Nanobody designs against a bacterial HicB family antitoxin

Target, a HicB family antitoxin of a type II toxin-antitoxin system: MTTKSRPKSLRLTAEVWKEGSMYTAYCRELDLASCGRTIEEAWNNLREVFQIFLKETSQKGTLKELLAEAGLMDQGDRIGRPEHFIGHLELPLPS

Starting nanobody (VHH): EVQLVESGGGLVQAGGSLRLSCVASGITELLKNVAWYRQPPGNERDWVATILRYMTSYADSVKGRFTVSRDNAKNTLYLQMNSLEPEDTATYYCWDYRHGIWGQGTLVTVSS

Computed backbone of the complex, before any changes:
């Protein structure tokens, strides 16, 4: 009988915005970015950028230190920023 | 305080080339993700190019003519501008994604 386990994962945040005819996706925690012709493309390219980053830093033995310096901590089932809340505020403009 | 300083602007004839530089002061980490913008006289700032750690992108109007690069030893980012046209006349700015700051700009004038 095989006991199913949850691997640890890395939780990051990203913003996507348009620059001319391209979209940029940016992860502030790791200062990593990507671009694409659509939001989905930029997002998927950012995922690939993360995979490259994880491979390079793992091979160099620097991954754990870099995550800690970015404030990414063990939160149980994942590594991420503790007590990190994201939202939008909408305020009326003054008259 | 972190500041970005652009340089390398000047007067050039149409068809000519210039290389702009963007250097950061007040930081020790390498600039990884930077964009170049330009502001033509009397107009709004317009996106030119973005150089990212693992990829780059260009506005359609400059593709094939402009190239971004970086020199990590000098922590300097470059914009190589070839085949310049009068419509490339503008003040050119760099912008750093991490700190959300602009440089003061460097003027490029392309004469016909």
């Amino acid at each position: 009988m095989t006991t199913k386990s949850r691997p640890k994962s890395l939780r990051l945040t990203a913003e996507v915005w348009k620059e001319g005819s391209m979209y940029t996706a940016y992860c502030r925690e790791l200062d990593l970015a990507s671009c694409g012709r659509t939001i989905e493309e930029a997002w998927n390219n950012l995922r690939e950028v993360f995979q490259i980053f994880l491979k390079e830093t793992s091979q160099k033995g620097t991954l754990k230190e870099l995550l800690a310096e970015a404030g990414l901590m063990d939160q149980g089932d994942r590594i991420g920023r503790p007590e990190h809340f994201i939202g939008h505020l909408e305020l009326p403009l003054p008259s | 305080e972190v500041q970005l300083v652009e340089s390398g602007g000047g007067l050039v004839q149409a068809g000519g080339s210039l290389r702009l530089s963007c250097v950061a002061s007040g930081i020790t980490e390498l600039l990884k993700n930077v964009a170049w913008y330009r502001q033509p006289p009397g107009n709004e700032r317009d996106w030119v190019a973005t150089i990212l750690r693992y990829m780059t992108s260009y506005a359609d109007s400059v593709k094939g003519r402009f190239t971004v690069s970086r020199d990590n030893a000098k922590n300097t980012l470059y914009l190589q501008m070839n085949s310049l046209e009068p419509e490339d006349t503008a003040t050119y700015y760099c912008w750093d994604y991490r700190h959300g700051i602009w440089g003061q700009g460097t003027l490029v004038t392309v004469s016909s």

The site spanned strands and adjoining helices of the target. The nanobody's CDR2 covered target residues Leu32 to Cys35 and reached the helical Asn45, Val49, Ile52 and Glu56. CDR3 lay against target Trp17, Thr24, Tyr26 and Arg28, CDR1 met target Asp31, and the framework contacted the target around Glu19 and Met22. Numbering is sequential along each chain and follows no antibody scheme. All structures and effects on binding were a prediction model's presumably reasonable estimates, not measurements.

Each design was made from, and compared with, the best one so far, called the incumbent.

Design 1. R53D replaced a CDR2 arginine that rested against target Leu32. Predicted binding was weaker, and the starting nanobody remained the incumbent. The variant could not be placed reliably on the target. Aspartate probably lacked the reach to cover the leucine, and its charge may have been unwelcome near target Glu56.

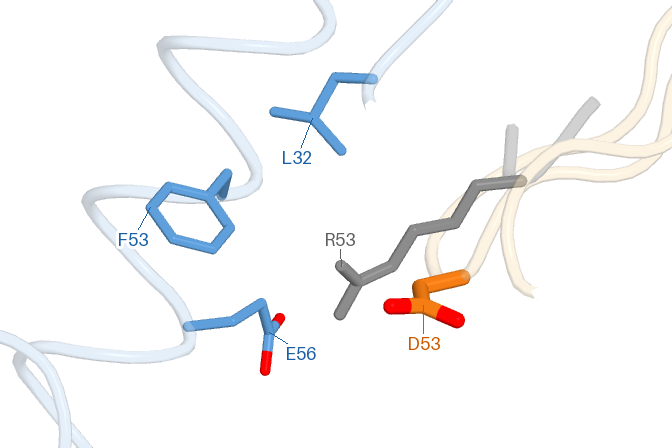
R53D beside target Leu32, Phe53 and Glu56, with the old side chain gray, the new one orange and target residues blue. Only one of the repeated predictions is pictured each time, with dashes for its possible hydrogen bonds; a bond that most other predictions lack is treated as absent in the text.

Design 2. R98K changed a CDR3 arginine that lay against target Asp31 and hydrogen-bonded through its backbone to target Arg28. This was a predicted gain, and Lys98 was carried forward. Lysine kept both contacts and the positive charge beside the aspartate, so the contacts did not explain its advantage.

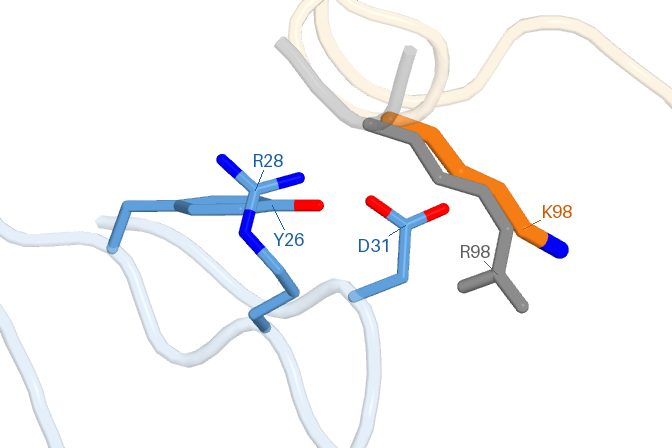
R98K with target Tyr26, Arg28 and Asp31.

Design 3. K32R exchanged a CDR1 lysine that only grazed target Asp31. Predicted binding was essentially unchanged, and the incumbent kept Lys32. Arginine made the same marginal contact, suggesting that the two long, positive side chains were interchangeable in this background.

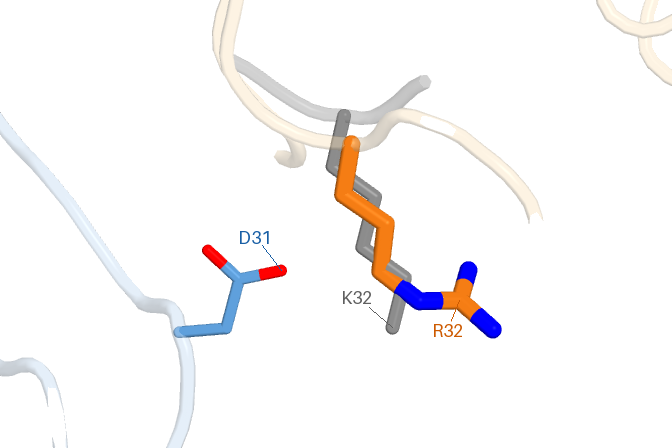
K32R with target Asp31.

Design 4. Y58W replaced a CDR2 tyrosine in faint contact with target Met22. The design was a far poorer predicted binder and was dropped. No dependable binding arrangement emerged. So light a contact could not account for this, although the larger ring may have disturbed the nanobody's own packing.

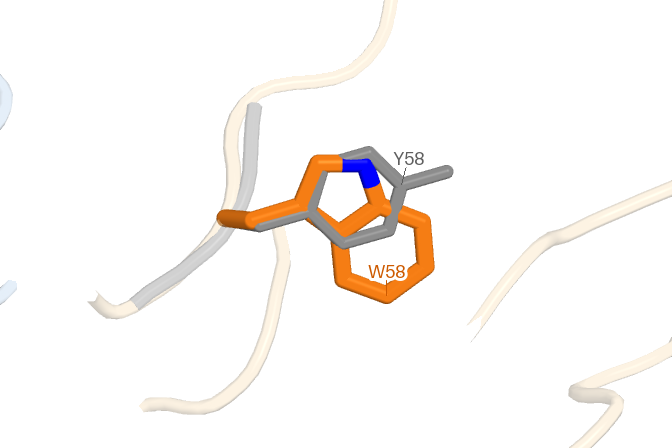
Y58W laid onto the earlier design's pose, with no target residue close enough to draw.

Design 5. Y97S altered a CDR3 tyrosine that sat against target Trp17, Thr24 and Tyr26, hydrogen-bonding to target Glu19 and, through its backbone, to target Arg28. The predicted loss was large, so Tyr97 stayed. The modelled complex became uncertain, probably because serine was too small and polar to cover this largely aromatic patch.

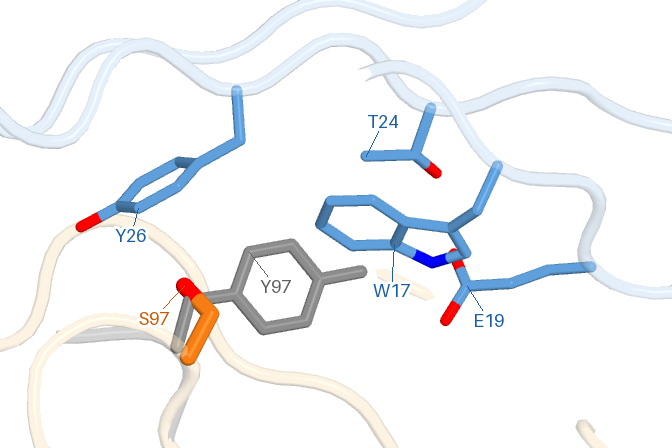
Y97S laid onto the earlier pose, with target Trp17, Glu19, Thr24 and Tyr26.

Design 6. Y58R and Y97E together replaced the tyrosine that brushed target Met22 and the one that covered target Trp17, Thr24 and Tyr26. Predicted binding was far weaker, and neither was kept. The nanobody had no well-defined placement. Glutamate plausibly lost the ring packing while bringing like charge near target Glu19, but its effect could not be separated from that of binder Arg58.

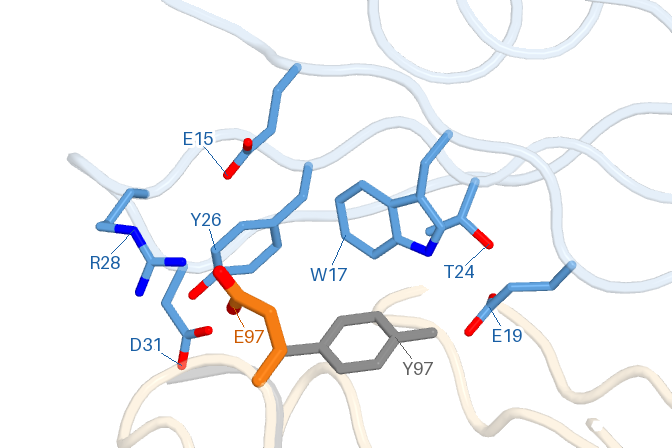
Y97E laid onto the earlier pose, among target residues including Trp17, Glu19, Thr24 and Tyr26.

Design 7. M55T changed a CDR2 methionine nestled against target Ser34, Cys35 and Asn45. The replacement was expected to reduce affinity greatly and was discarded. Its contacts could not be assigned with confidence. A short, branched threonine probably could not span strand and helix as the flexible methionine had.

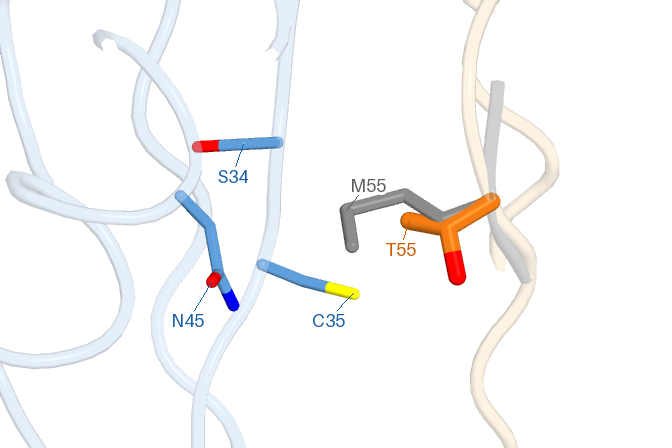
M55T laid onto the earlier pose, with target Ser34, Cys35 and Asn45.

Design 8. L52N and R53L replaced CDR2 neighbours, the leucine touching target Ala33 and Ser34 and the arginine touching target Leu32. A large predicted loss left the incumbent in place. There was no trustworthy pose to inspect. Burying a polar amide against the strand may have been costly, as may losing the arginine, but neither change was tested alone.

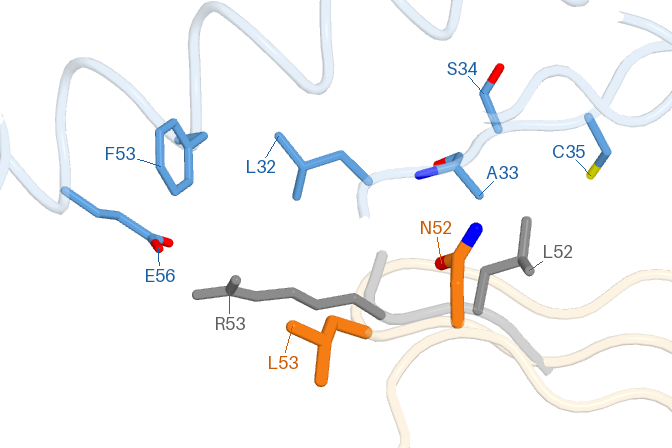
L52N and R53L laid onto the earlier pose, with target Leu32 to Cys35, Phe53 and Glu56.

Design 9. K32H and Y97F changed the lysine at the edge of target Asp31 and the tyrosine that covered the aromatic patch and hydrogen-bonded to target Glu19. Predicted binding was stronger, and both replacements joined Lys98 in the incumbent. His32 still only skimmed the aspartate. Phe97 gave up the Glu19 bond, kept the ring packing and the backbone bond to target Arg28, and also touched target Ala33. The hydroxyl thus seemed dispensable, though the gain could not be assigned to either replacement alone.

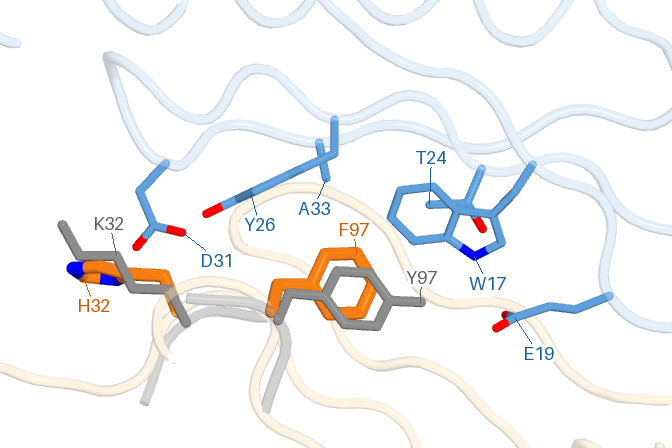
Y97F and K32H with target Trp17, Glu19, Thr24, Tyr26, Asp31 and Ala33.

Design 10. H32R replaced the new histidine, which scarcely met target Asp31. This was a far poorer predicted binder, and His32 stayed. Arginine touched the aspartate just as lightly. Elsewhere, binder Ser57 lost contact with target Cys35, and binder Lys63 no longer lay near the like-charged target Arg37. These changes did not readily explain so large a loss. Since arginine had been tolerated alongside Tyr97 in design 3, its effect may have depended on the residue at binder position 97.

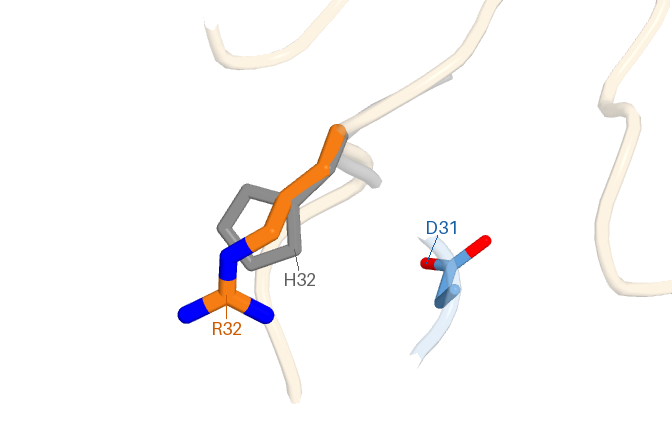
H32R with target Asp31.

Design 11. F97M exchanged the ring lying on target Trp17, Thr24, Tyr26 and Ala33 for a flexible chain. Predicted binding was much weaker, so Phe97 was retained. The nanobody shifted, with Met97 against target Ala33, Ser34 and Cys35 and its backbone hydrogen-bonded to target Thr24. Binder Asn33 gained contacts with target Leu32 and Ala33, but framework Tyr37 and Trp47 lost their packing against target Glu19, and Tyr37 its hydrogen bond too. A flat ring apparently helped hold the nanobody in register.

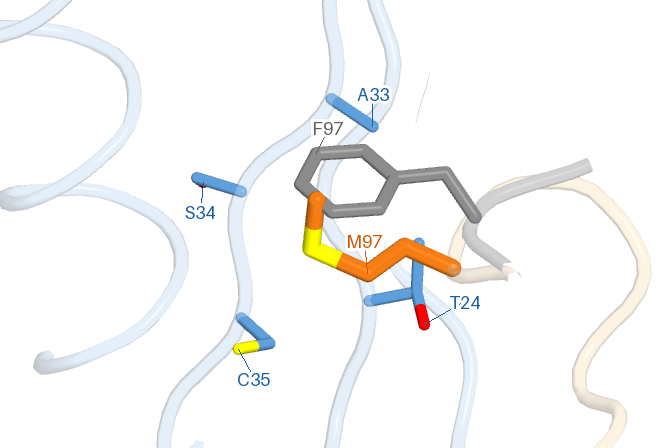
F97M with target Thr24, Ala33, Ser34 and Cys35, the old binder laid onto the new pose.

Design 12. R53Y replaced the CDR2 arginine, which by now lay against both Leu32 and Phe53 of the target. The outcome was a predicted loss, and Arg53 stayed. Tyrosine made only glancing contact with Leu32. Binder Leu52 gained target Cys35, while binder Phe97 lost target Ala33. The rigid ring probably could not follow this hydrophobic surface as arginine's long, flexible stem did.

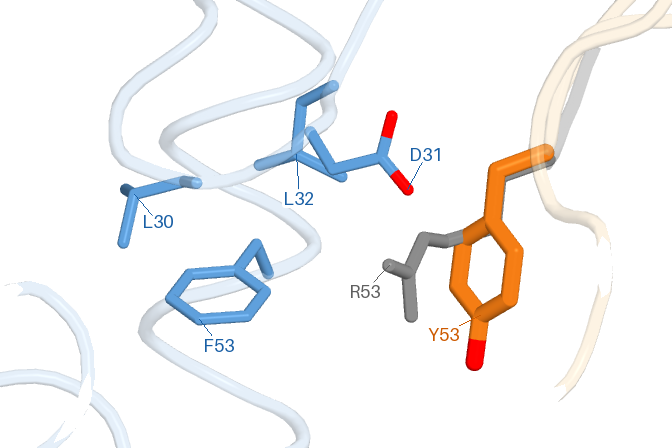
R53Y with target Leu30, Asp31, Leu32 and Phe53.

Design 13. R53M and Y54L changed that same arginine and the adjacent tyrosine, which rested on target Val49 and Ile52 and hydrogen-bonded to target Glu56. The pair was expected to reduce affinity sharply and was not adopted. No reliable complex was obtained. Hydrophobic character alone seemed insufficient here, although the loss could have come from either replacement or both.

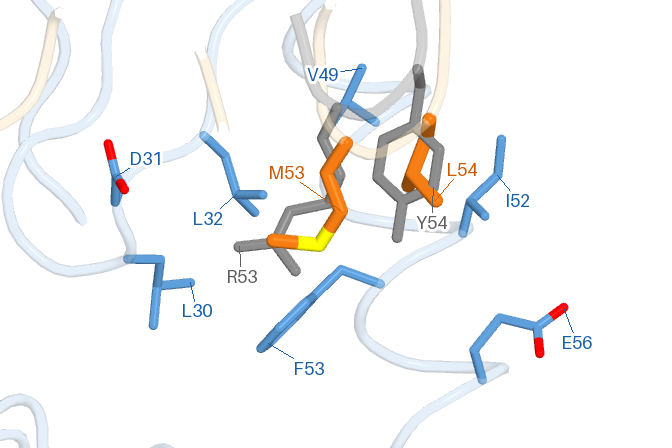
Y54L and R53M among target residues including Leu32, Val49, Ile52, Phe53 and Glu56.

Design 14. N33W replaced a CDR1 asparagine that hydrogen-bonded to both the backbone and the side chain of target Asp31. Predicted binding was far weaker, and the incumbent stood. The variant's position on the target was unresolved. Tryptophan probably could not reproduce the small amide's bonding, and its bulk may have crowded the interface.

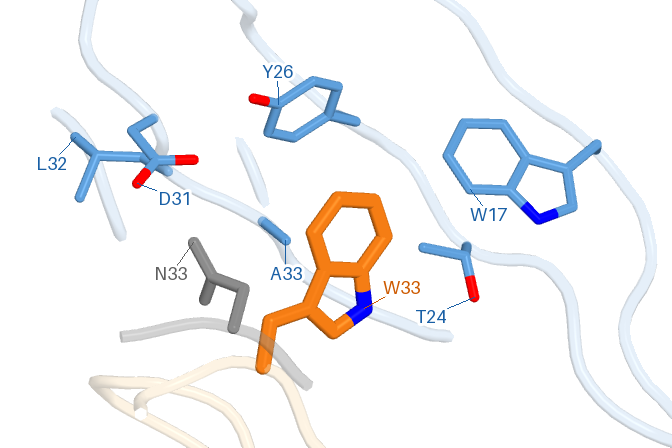
N33W with target Trp17, Thr24, Tyr26 and Asp31 to Ala33.

Design 15. S57N changed a CDR2 serine that sat against target Cys35. The design was a poorer predicted binder, so Ser57 remained. Asparagine kept that contact and also reached target Met22, so lost packing was not the explanation. Its larger amide may have shed water beside these sulfur-containing side chains without gaining a hydrogen bond in return.

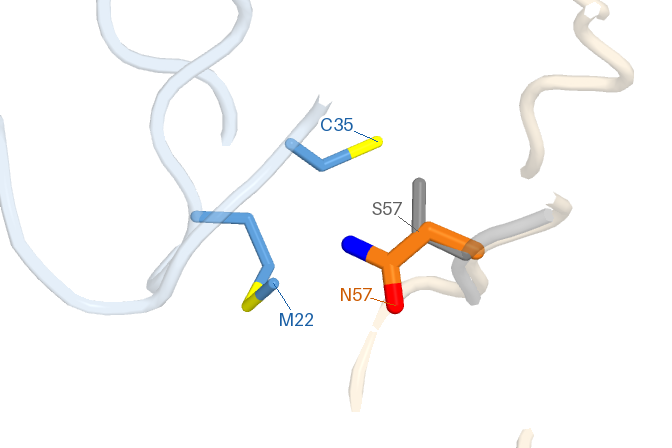
S57N with target Met22 and Cys35.

Design 16. Y54Q replaced only the tyrosine that met target Val49, Ile52 and Glu56. The predicted loss was large, and Tyr54 was kept. No convincing pose was found. Glutamine can donate a hydrogen bond but offers no broad ring, which suggested that this helix favored aromatic packing combined with a polar tip.

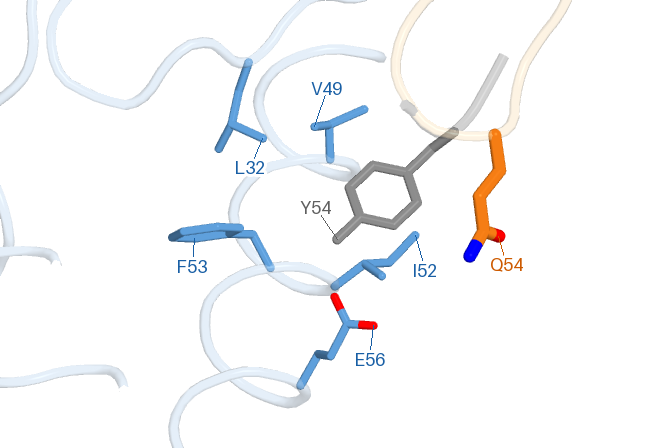
Y54Q laid onto the earlier pose, with target Leu32, Val49, Ile52, Phe53 and Glu56.

Design 17. F97W enlarged the CDR3 ring that contacted target Trp17, Thr24, Tyr26 and Ala33. Predicted binding was much weaker, and the incumbent kept phenylalanine. Tryptophan stayed on the aromatic patch but no longer touched Ala33. Binder Tyr37 lost its packing against target Glu19, and binder Lys98 its backbone bond to target Arg28. The larger ring probably fitted poorly and displaced its neighbours.

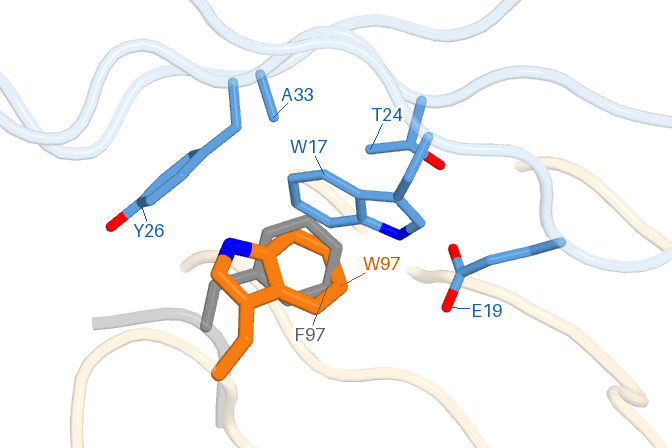
F97W with target Trp17, Glu19, Thr24, Tyr26 and Ala33.

Design 18. L52M replaced the CDR2 leucine lying against target Ala33 and Ser34. It was expected to enhance affinity, and the design became the incumbent. Methionine held those contacts and extended to target Cys35, while binder Tyr54 gained contact with target Phe53. The unbranched chain likely followed the strand better and let CDR2 settle against the helix.

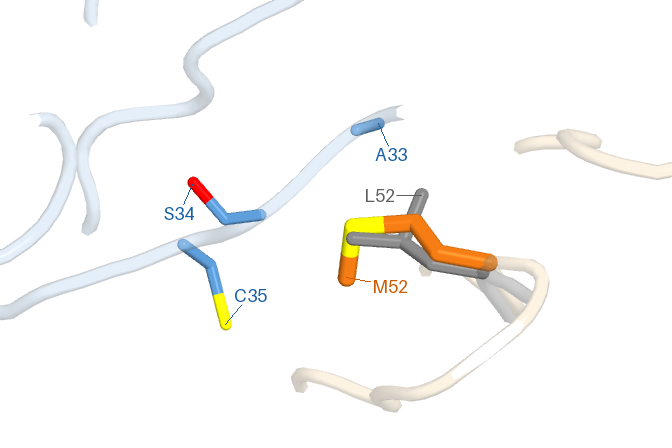
L52M with target Ala33, Ser34 and Cys35.

Design 18 was the best overall. Carrying K32H, L52M, Y97F and R98K, it was a far better predicted binder than the starting nanobody, and its interface was modelled with confidence.

Final nanobody: EVQLVESGGGLVQAGGSLRLSCVASGITELLHNVAWYRQPPGNERDWVATIMRYMTSYADSVKGRFTVSRDNAKNTLYLQMNSLEPEDTATYYCWDFKHGIWGQGTLVTVSS

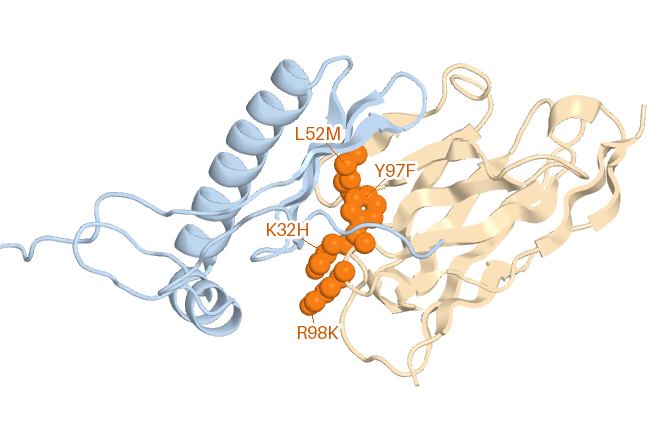
The whole final complex, with the target pale blue, the binder pale orange and side chains that differ from the start as orange spheres.

The predictions favored a closely fitted CDR2 across the target's strand and helix. This meant flexible, hydrophobic methionines at binder positions 52 and 55 over target Ala33 to Cys35 and Asn45, and a small serine at 57 beside target Cys35. Binder position 53 preferred arginine's long chain over target Leu32 and Phe53. Position 54 preferred tyrosine, with its ring on target Val49, Ile52 and Phe53 and a hydrogen bond to target Glu56.

In CDR3, the predictions favored a six-membered aromatic ring at 97 on target Trp17, Thr24 and Tyr26, best as phenylalanine paired with binder His32. Around target Asp31, they favored asparagine at binder position 33 and lysine at 98. The framework contacts went untested: binder Tyr37 and Trp47 hydrogen-bonded to target Glu19, and binder Asp60 bonded to target Ser21 and formed a salt bridge with target Arg37.

The changes to avoid, by these predictions, were removing the ring at binder position 54 or 97, shortening Met55, putting aspartate or tyrosine at 53 or asparagine at 57, and introducing tryptophan at 33, 58 or 97. Light contact did not make a position safe to change, since Trp58, and Arg32 alongside Phe97, both brought large predicted losses.